Engineer: What is the target?

Analyst: A Knr4/Smi1-like domain-containing protein from Planctomycetia, possibly just one domain of it.

Engineer: The binder is a 65-residue minibinder.

Target sequence: MALEIAEIQSRLDEQFVPLEPILTGFRLVSSEVTQEDIDRFQQQLDVVLPKHFQAMLRRFDFGCFTLGPIAFCNTGDFLSWTYQNNRGDFANEYPWWGSGTRPDNLLLIANSDPYAVLLNCNDETISVFKHGEAWSDHEIIVAKDFELFIRGLGTVFLMRNAEGGNSLLADEVSIEAGGGKGNAFWRWFAE

Starting binder sequence: SKQGFPWLTDEEYEEVVRIARRGAERVEASDDPAERDRIIDEALDELDPLFPPGYIEEHARRHGR

A model of the two together, with the target as the first chain:
């Protein structure tokens, strides 16, 4: 059973507040993102962001947020980072989609080693693909929406055993968050 | 080891907590922004051996250091 966002936030605060400001960026902290910011982002990229994604951006600051090996944004401005990595002009020198145009419905929202993380704006799903592989052949759905993705990350992060034996936890989260196709990702994240 | 830092033994995790808390106390005691930044950088340097190669450097870079 995946933890609720409030439980995840509370447990991350308990662990990481005492370590700030030395170690920071490991908690779900309040967002300053406005609806105007979201509207501007949508116009810049000509996309419509899913409701669950917008709601999460309004609640929490993903500008410098890290859970284990998954890190969001490296600049403190999540929407600006996301724009820069999804823009379709020459300023984006190494577009995640390779040659041609960005698929209309997909946005890179986190970029970690080995996984790039995509949001599907049409159906809200979160998928991943490994760097070095073509996204179109190797994309795997890992969560039904962004909220479930964050709940899955938080659940595995907080409940895994450092001594191993986390495959059952990872597989249970894979099913609950994304319907079960994402086991490879969730097992990797749980290591 | 503790959740979030699986490469650490329990003893090493206690040391990470000790270093970070001492750093936080030193920062809280200082009114000088330059001194506060120096204290954070020193604490990060003390933490570096307890983390995988490059981890603390990447963390510092993500948070403006």
């Amino acid at each position: 059973m995946a933890l609720e966002i409030a439980e995840i936030q509370s447990r991350l605060d308990e662990q990481f507040v005492p370590l700030e400001p030395i170690l920071t960026g490991f908690r779900l902290v309040s967002s300053e993102v406005t609806q105007e910011d979201i509207d501007r982002f949508q116009q810049q990229l000509d996309v419509v962001l899913p409701k669950h994604f917008q709601a999460m951006l309004r609640r929490f600051d993903f500008g410098c947020f890290t859970l284990g090996p998954i890190a969001f944004c490296n600049t403190g401005d999540f929407l600006s980072w996301t724009y820069q990595n999804n823009r379709g002009d020459f300023a984006n020198e190494y577009p995640w989609w390779g040659s041609g145009t960005r698929p209309d419905n997909l946005l890179l929202i986190a970029n970690s080693d080995p996984y790039a993380v995509l949001l599907n704006c049409n159906d809200e799903t979160i998928s991943v693909f490994k760097h070095g592989e073509a996204w179109s052949d190797h994309e795997i759905i890992v969560a039904k929406d962004f909220e479930l993705f964050i709940r899955g990350l938080g659940t595995v992060f907080l409940m895994r055993n450092a001594e191993g034996g986390n495959s059952l936890l990872a597989d249970e989260v894979s099913i609950e968050a994304g319907g079960g196709k994402g086991n490879a990702f969730w097992r990797w994240f749980a290591e | 080891s503790k959740q979030g830092f699986p490469w650490l033994t329990d003893e090493e995790y206690e040391e990470v907590v000790r270093i970070a808390r001492r750093g936080a106390e030193r920062v809280e005691a200082s009114d000088d922004p330059a001194e506060r930044d120096r204290i954070i950088d020193e604490a990060l340097d003390e933490l570096d051996p307890l983390f995988p190669p490059g981890y603390i450097e990447e963390h510092a870079r993500r948070h403006g250091r």

Where is the site?

Analyst: It centres on the target's helical F16, P18 and L19 and the largely hydrophobic loop running through P21, I22, L23, T24 and F26. The target's R11, Q15 and F157 to A162 form one flank, and C64, T66 and N74 the other. Every structure and binding effect here is a model prediction, not an experimental finding.

Engineer: Is it correct to say that R62→E outperforms the starting design?

Analyst: Incorrect; it is predicted to underperform. In the binder's third helix, R62 hydrogen-bonds to the target's T66 and C73 backbone. Glutamate only rests against target N74, probably because it is shorter and cannot donate those bonds.

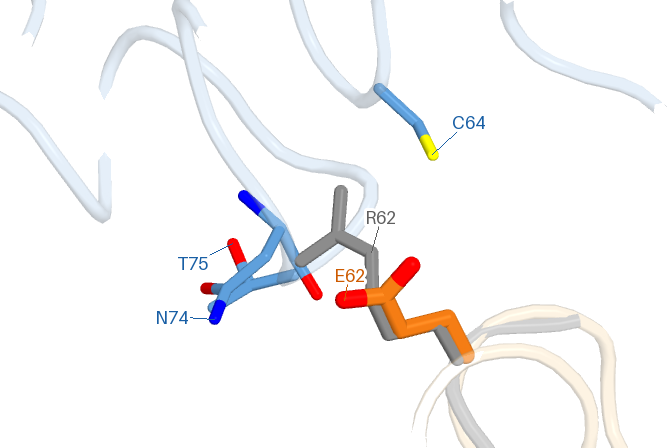
R62→E near target C64, N74 and T75, with the old side chain gray, the new one orange and target residues blue. These views use one predicted model apiece and draw its polar contacts as dashes; only those that persist from model to model count as bonds in the text.

Engineer: Could Q3→E + H63→Y give the binder a tighter hold?

Analyst: No, a looser hold is predicted. In the binder's N-terminal loop, E3 loses glutamine's hydrogen bond to the target's L158 backbone. In the third helix, Y63 trades a bond to the target's T24 backbone for one to C64. Either change could be responsible.

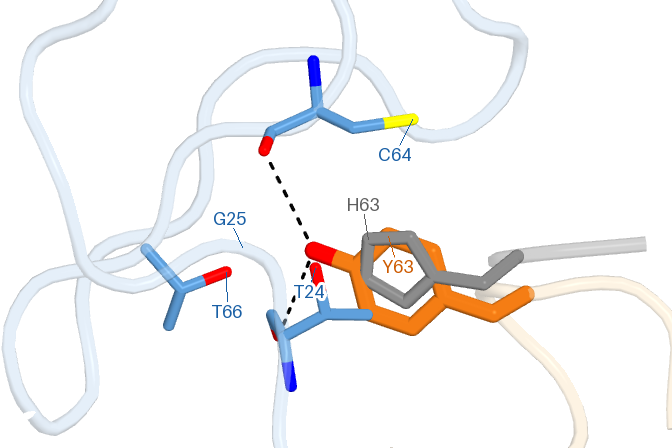
H63→Y beside target T24, G25, C64 and T66.

Engineer: Does Y13→F + A20→G + L44→M leave binding intact?

Analyst: No, it impairs predicted binding. The binder's F13 settles against target Q15 and M44 still meets target I22, but G20 largely gives up alanine's contact with target L19 and I22. Glycine may also destabilize the first helix, though its effect isn't isolated.

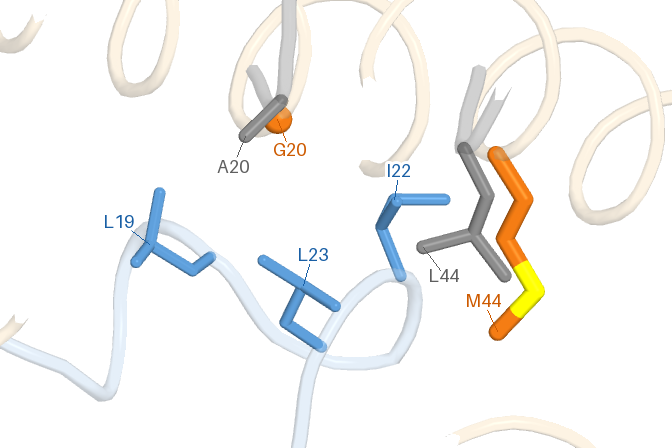
A20→G and L44→M with target L19, I22 and L23.

Engineer: How would R21→M change the interaction?

Analyst: It likely wouldn't change it, by the predictions. Methionine in the binder's first helix lies against target P18, which arginine only grazes, but that contact apparently adds little. The starting design remains the running best.

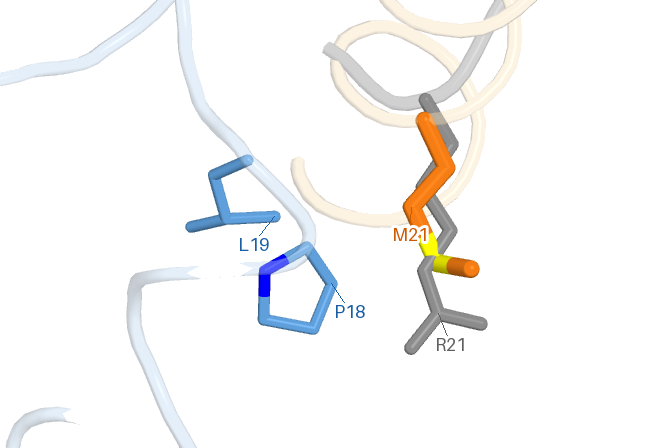
R21→M next to target P18 and L19.

Engineer: In what direction, if any, would V17→L move binding?

Analyst: Upward, in the predictions, making this variant the running best. Leucine in the first helix actually touches target L19 less than valine does, while the binder's F5 gains contact with it. The benefit may be indirect.

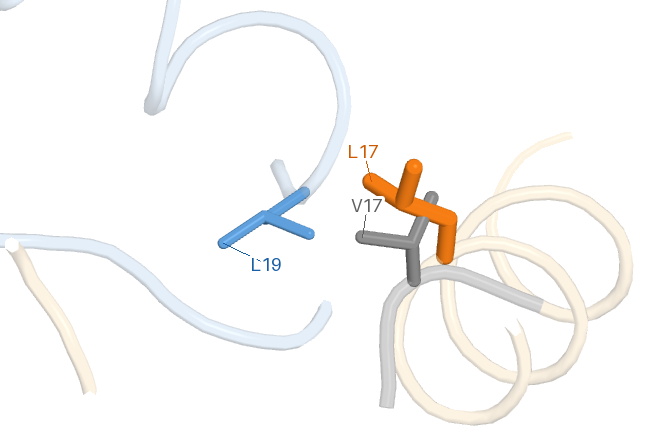
V17→L beside target L19.

Engineer: Is it correct that Q3→F + R62→A outperforms the running best?

Analyst: Incorrect; the model has it underperforming. The binder's F3 lies against target F157 and A62 against target C64, but hydrogen bonds to the target's L158, R160 and C73 disappear. The new hydrophobic contacts seem not to compensate.

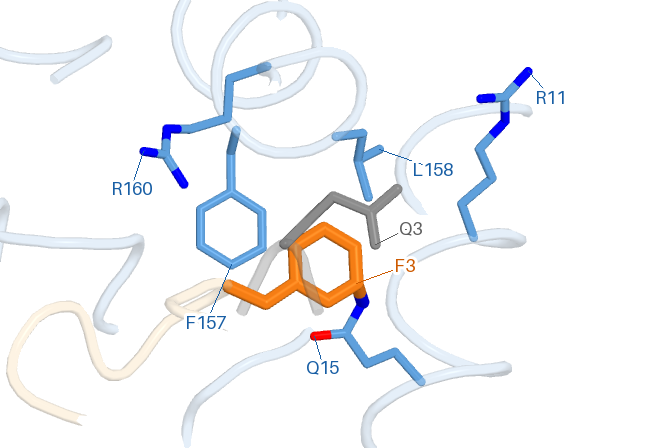
Q3→F among target R11, Q15, F157, L158 and R160.

Engineer: Could F5→H + R62→H tighten the hold?

Analyst: No, a far looser hold is expected, and the binder shifts. Its loop residue F5 covers target F16 and L19, whereas histidine only brushes target Q15 and F157. H62 finds the target's N74 backbone. Putting a polar ring by a hydrophobic patch is a plausible cost, though both substitutions may contribute.

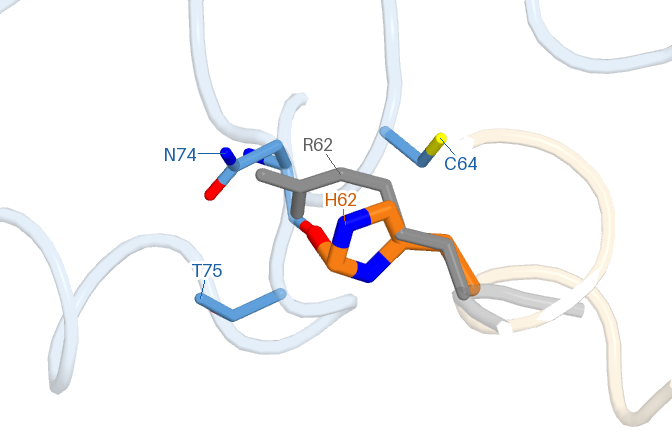
R62→H near target C64, N74 and T75.

Engineer: Does Y13→E + V16→I leave binding intact?

Analyst: No, it severely impairs predicted binding. Both first-helix residues touch the target only lightly beforehand. E13 loses its slight contact with target Q15, I16 still grazes target L23, and the binder's Q3 and R62 each lose a hydrogen bond. These changes don't readily explain so large a drop.

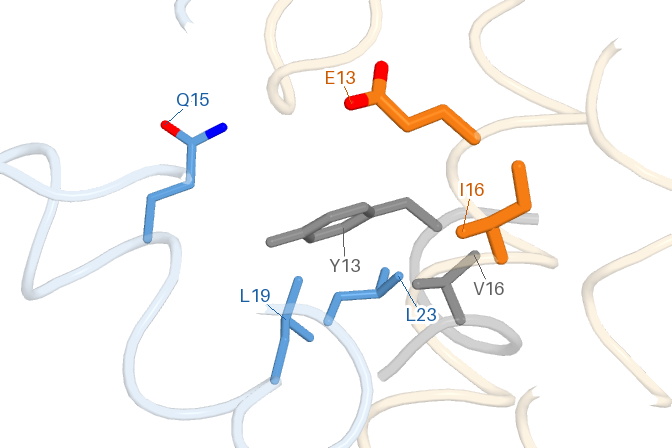
V16→I and Y13→E with target Q15, L19 and L23.

Engineer: How would S1→F change the interaction?

Analyst: It would weaken it, according to the model. The binder's first residue goes from skimming target A162 to a backbone hydrogen bond with target Q15. The contacts don't explain the decline, although the ring finds no steady hydrophobic partner.

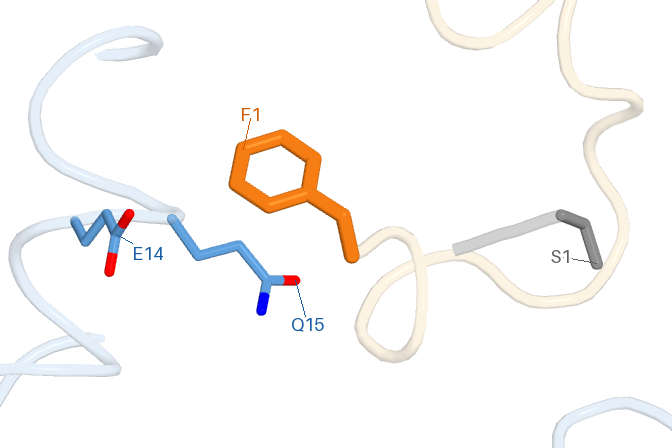
S1→F near target E14 and Q15.

Engineer: Which way, if any, would Q3→D + F5→L + H59→Y move binding?

Analyst: Upward, as predicted, and all three carry forward in the running best. The binder's D3 swaps its hydrogen bonds to target L158 and R160 for a salt bridge with R11 and a backbone bond to Q15. L5 lies against target Q15 and F16. In the third helix, Y59 keeps histidine's contacts with target L23, T24 and F26, adding hydrogen bonds to the I22 backbone and T24 side chain. Charge pairing and tyrosine's longer reach both look favorable, but the credit can't be divided.

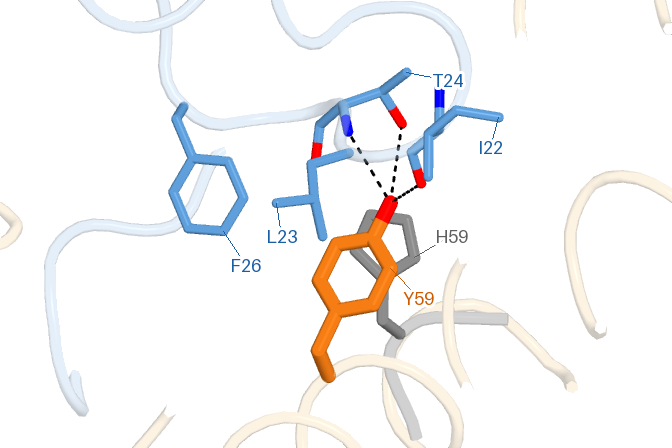
H59→Y against target I22, L23, T24 and F26.

Engineer: Is it correct that G4→A outperforms the running best?

Analyst: Incorrect; it underperforms in the model. This binder loop residue moves from skirting target F157, L158 and R160 to skirting Q15 and F16, and neighboring D3 loses its salt bridge to target R11. Glycine may permit a backbone shape that positions the aspartate.

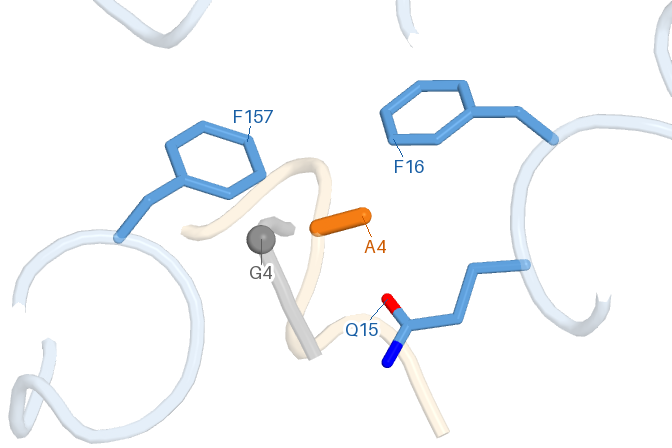
G4→A near target Q15, F16 and F157.

Engineer: Could L17→Y + L44→F + R62→E give a tighter hold?

Analyst: No, the computed hold is far looser. The binder's Y17 meets target L19 instead of P18, F44 stays on target I22, and E62 loses arginine's contact with target A71 and backbone bond to N74. The binder shifts and D3 loses its partners. R62→E is unfavorable alone in the starting design, and the bulky rings may add to the cost.

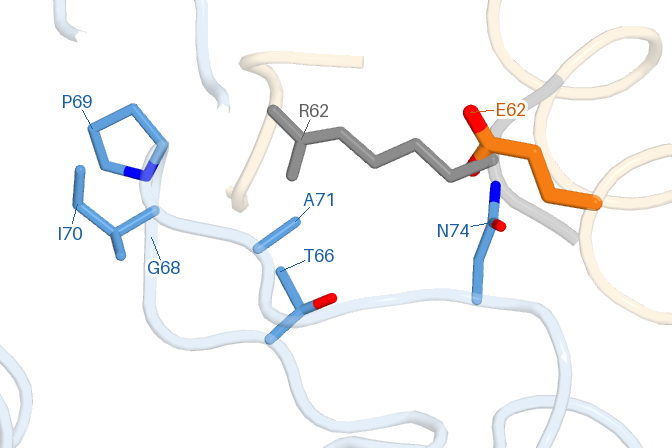
R62→E near target T66, P69, A71 and N74.

Engineer: Does Y13→Q + Y55→V + H63→S leave binding intact?

Analyst: No, the prediction is that it suffers. In the running best, Y13 hydrogen-bonds to target Q15 and H63 to the target's T24 backbone. Their smaller replacements hardly reach those partners, and V55 loses a faint contact with target F26. The binder shifts, perhaps because it loses support on both flanks.

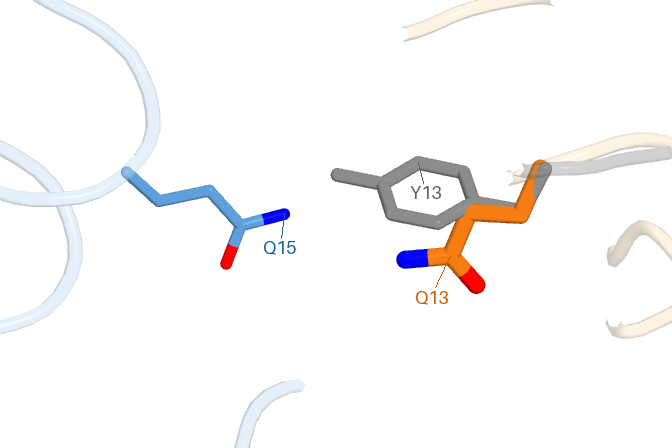
Y13→Q beside target Q15.

Engineer: How would L5→V + A20→Y + H63→T change the interaction?

Analyst: It would weaken it greatly in the model, with the binder docking differently. Its V5 leaves target Q15 and F16 for L23 and F26, and T63 loses steady contact. Y20 touches target L19 and I22 and bonds to the L19 backbone, but may be too bulky for alanine's place in the original arrangement.

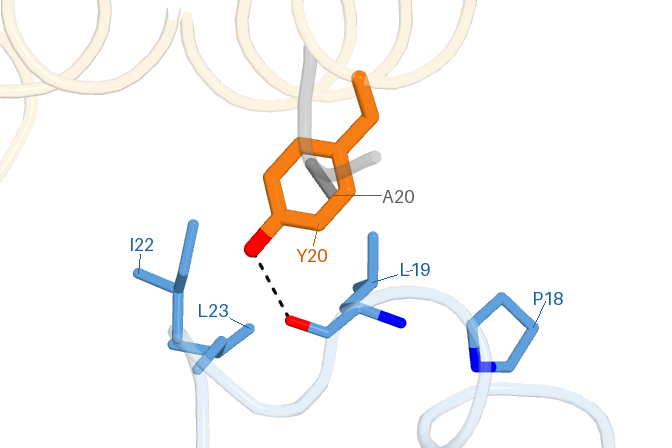
A20→Y with target P18, L19, I22 and L23.

Engineer: In what direction, if any, would L17→V + R62→M move binding?

Analyst: Sharply downward, the predictions say. The binder's V17 leaves target P18 and just grazes L19. M62 lies against target C64 and N74 without the backbone bond to N74. The binder shifts and its salt bridge to target R11 breaks. Given the other substitutions at 62, losing arginine is a reasonable suspect.

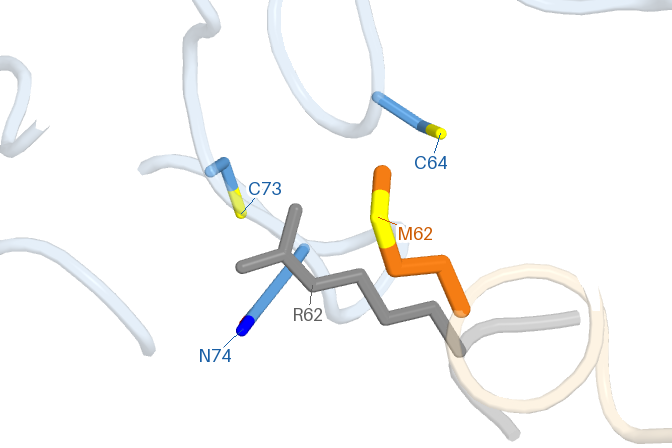
R62→M near target C64, C73 and N74.

Engineer: Is it correct that L5→H + V16→A outperforms the running best?

Analyst: Incorrect; it is expected to underperform by a wide margin. The binder's H5 abandons target Q15 and F16 for P69, W188 and E191, and D3 loses its partners. A16 retains little of valine's contact with target L19. Reduced hydrophobic cover probably lets the loop wander.

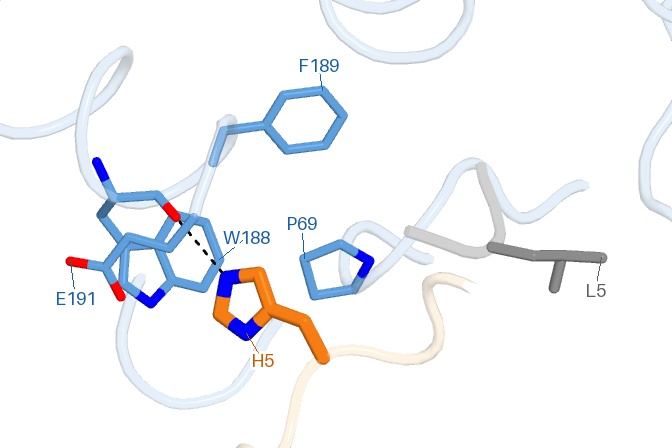
L5→H among target P69, W188, F189 and E191.

Engineer: Could L17→V + L50→Y tighten the hold?

Analyst: Yes, a tighter hold is predicted, and this becomes the running best. The binder's V17 touches target P18 just as leucine does, and neither residue at 50, in the second helix, makes steady target contact. The contacts don't explain the gain. Since leucine beats valine in the starting design, either context matters at 17 or Y50 helps indirectly.

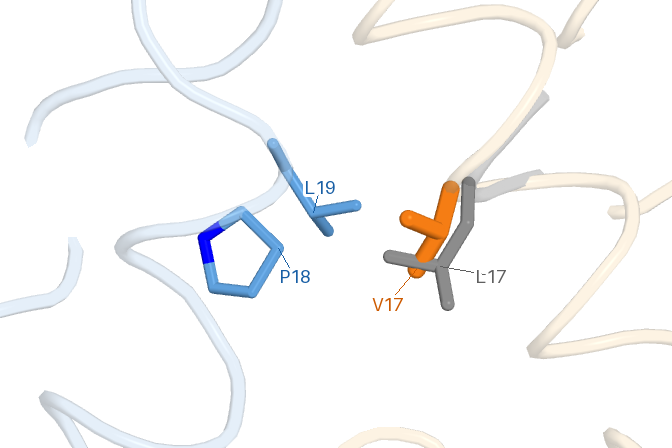
L17→V beside target P18 and L19.

Engineer: Does G4→A + L5→F + P6→R leave binding intact?

Analyst: No, it impairs modelled binding. The binder's A4 meets target F16, and F5 covers target F16 and L19. Replacing a proline that rests on target N161 and A162, R6 bonds to the target's A190 and E191 backbone but approaches the like-charged R160. D3 loses its salt bridge, as with G4→A alone, so that substitution may account for part of the loss.

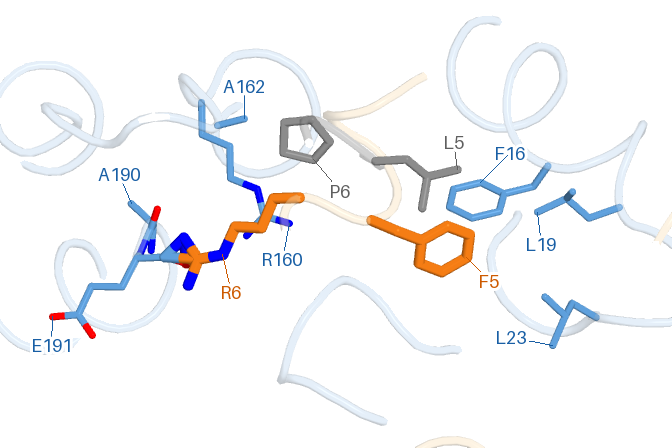
P6→R and L5→F with target F16, L19, R160, A162 and E191.

Engineer: Which design is best overall?

Analyst: The one carrying Q3→D + F5→L + L50→Y + H59→Y, with position 17 back at valine. It is predicted to bind far better than the start, with a confidently modelled interface.

Final binder sequence: SKDGLPWLTDEEYEEVVRIARRGAERVEASDDPAERDRIIDEALDELDPYFPPGYIEEYARRHGR

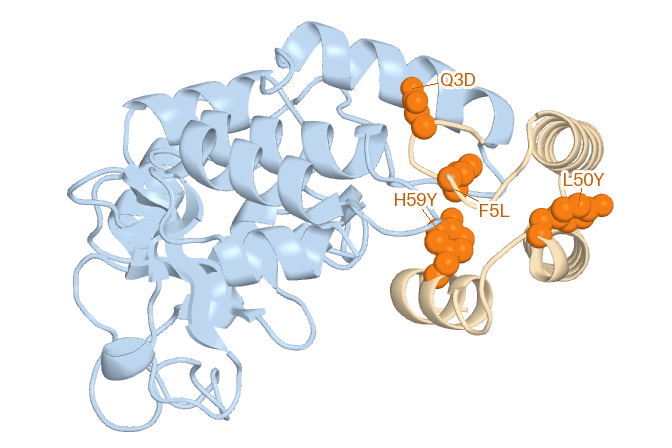
The final complex, with the target pale blue, the binder pale orange and side chains that differ from the start as orange spheres.

Engineer: So what does this target want from a binder?

Analyst: The predictions favor hydrophobic cover for the target's P18, L19, P21, I22 and L23, supplied by the binder's V16, V17, A20, A24, A43, L44, L47 and F51. On one flank, they favor an acidic D3 facing target R11, glycine at 4, a hydrophobic L5 on target F16, P6 against target N161 and A162, and Y13 bonding to target Q15. On the other, they favor Y59 and H63, rings that can both pack and hydrogen-bond around target T24, with R62 kept beside target N74.

They disfavor phenylalanine at the binder's position 1, alanine at 4 and glutamate at 62. Variants with histidine at 5, glycine or tyrosine at 20, or any tested replacement of Y13, R62 or H63 also fare worse, though that evidence comes almost entirely from combined substitutions.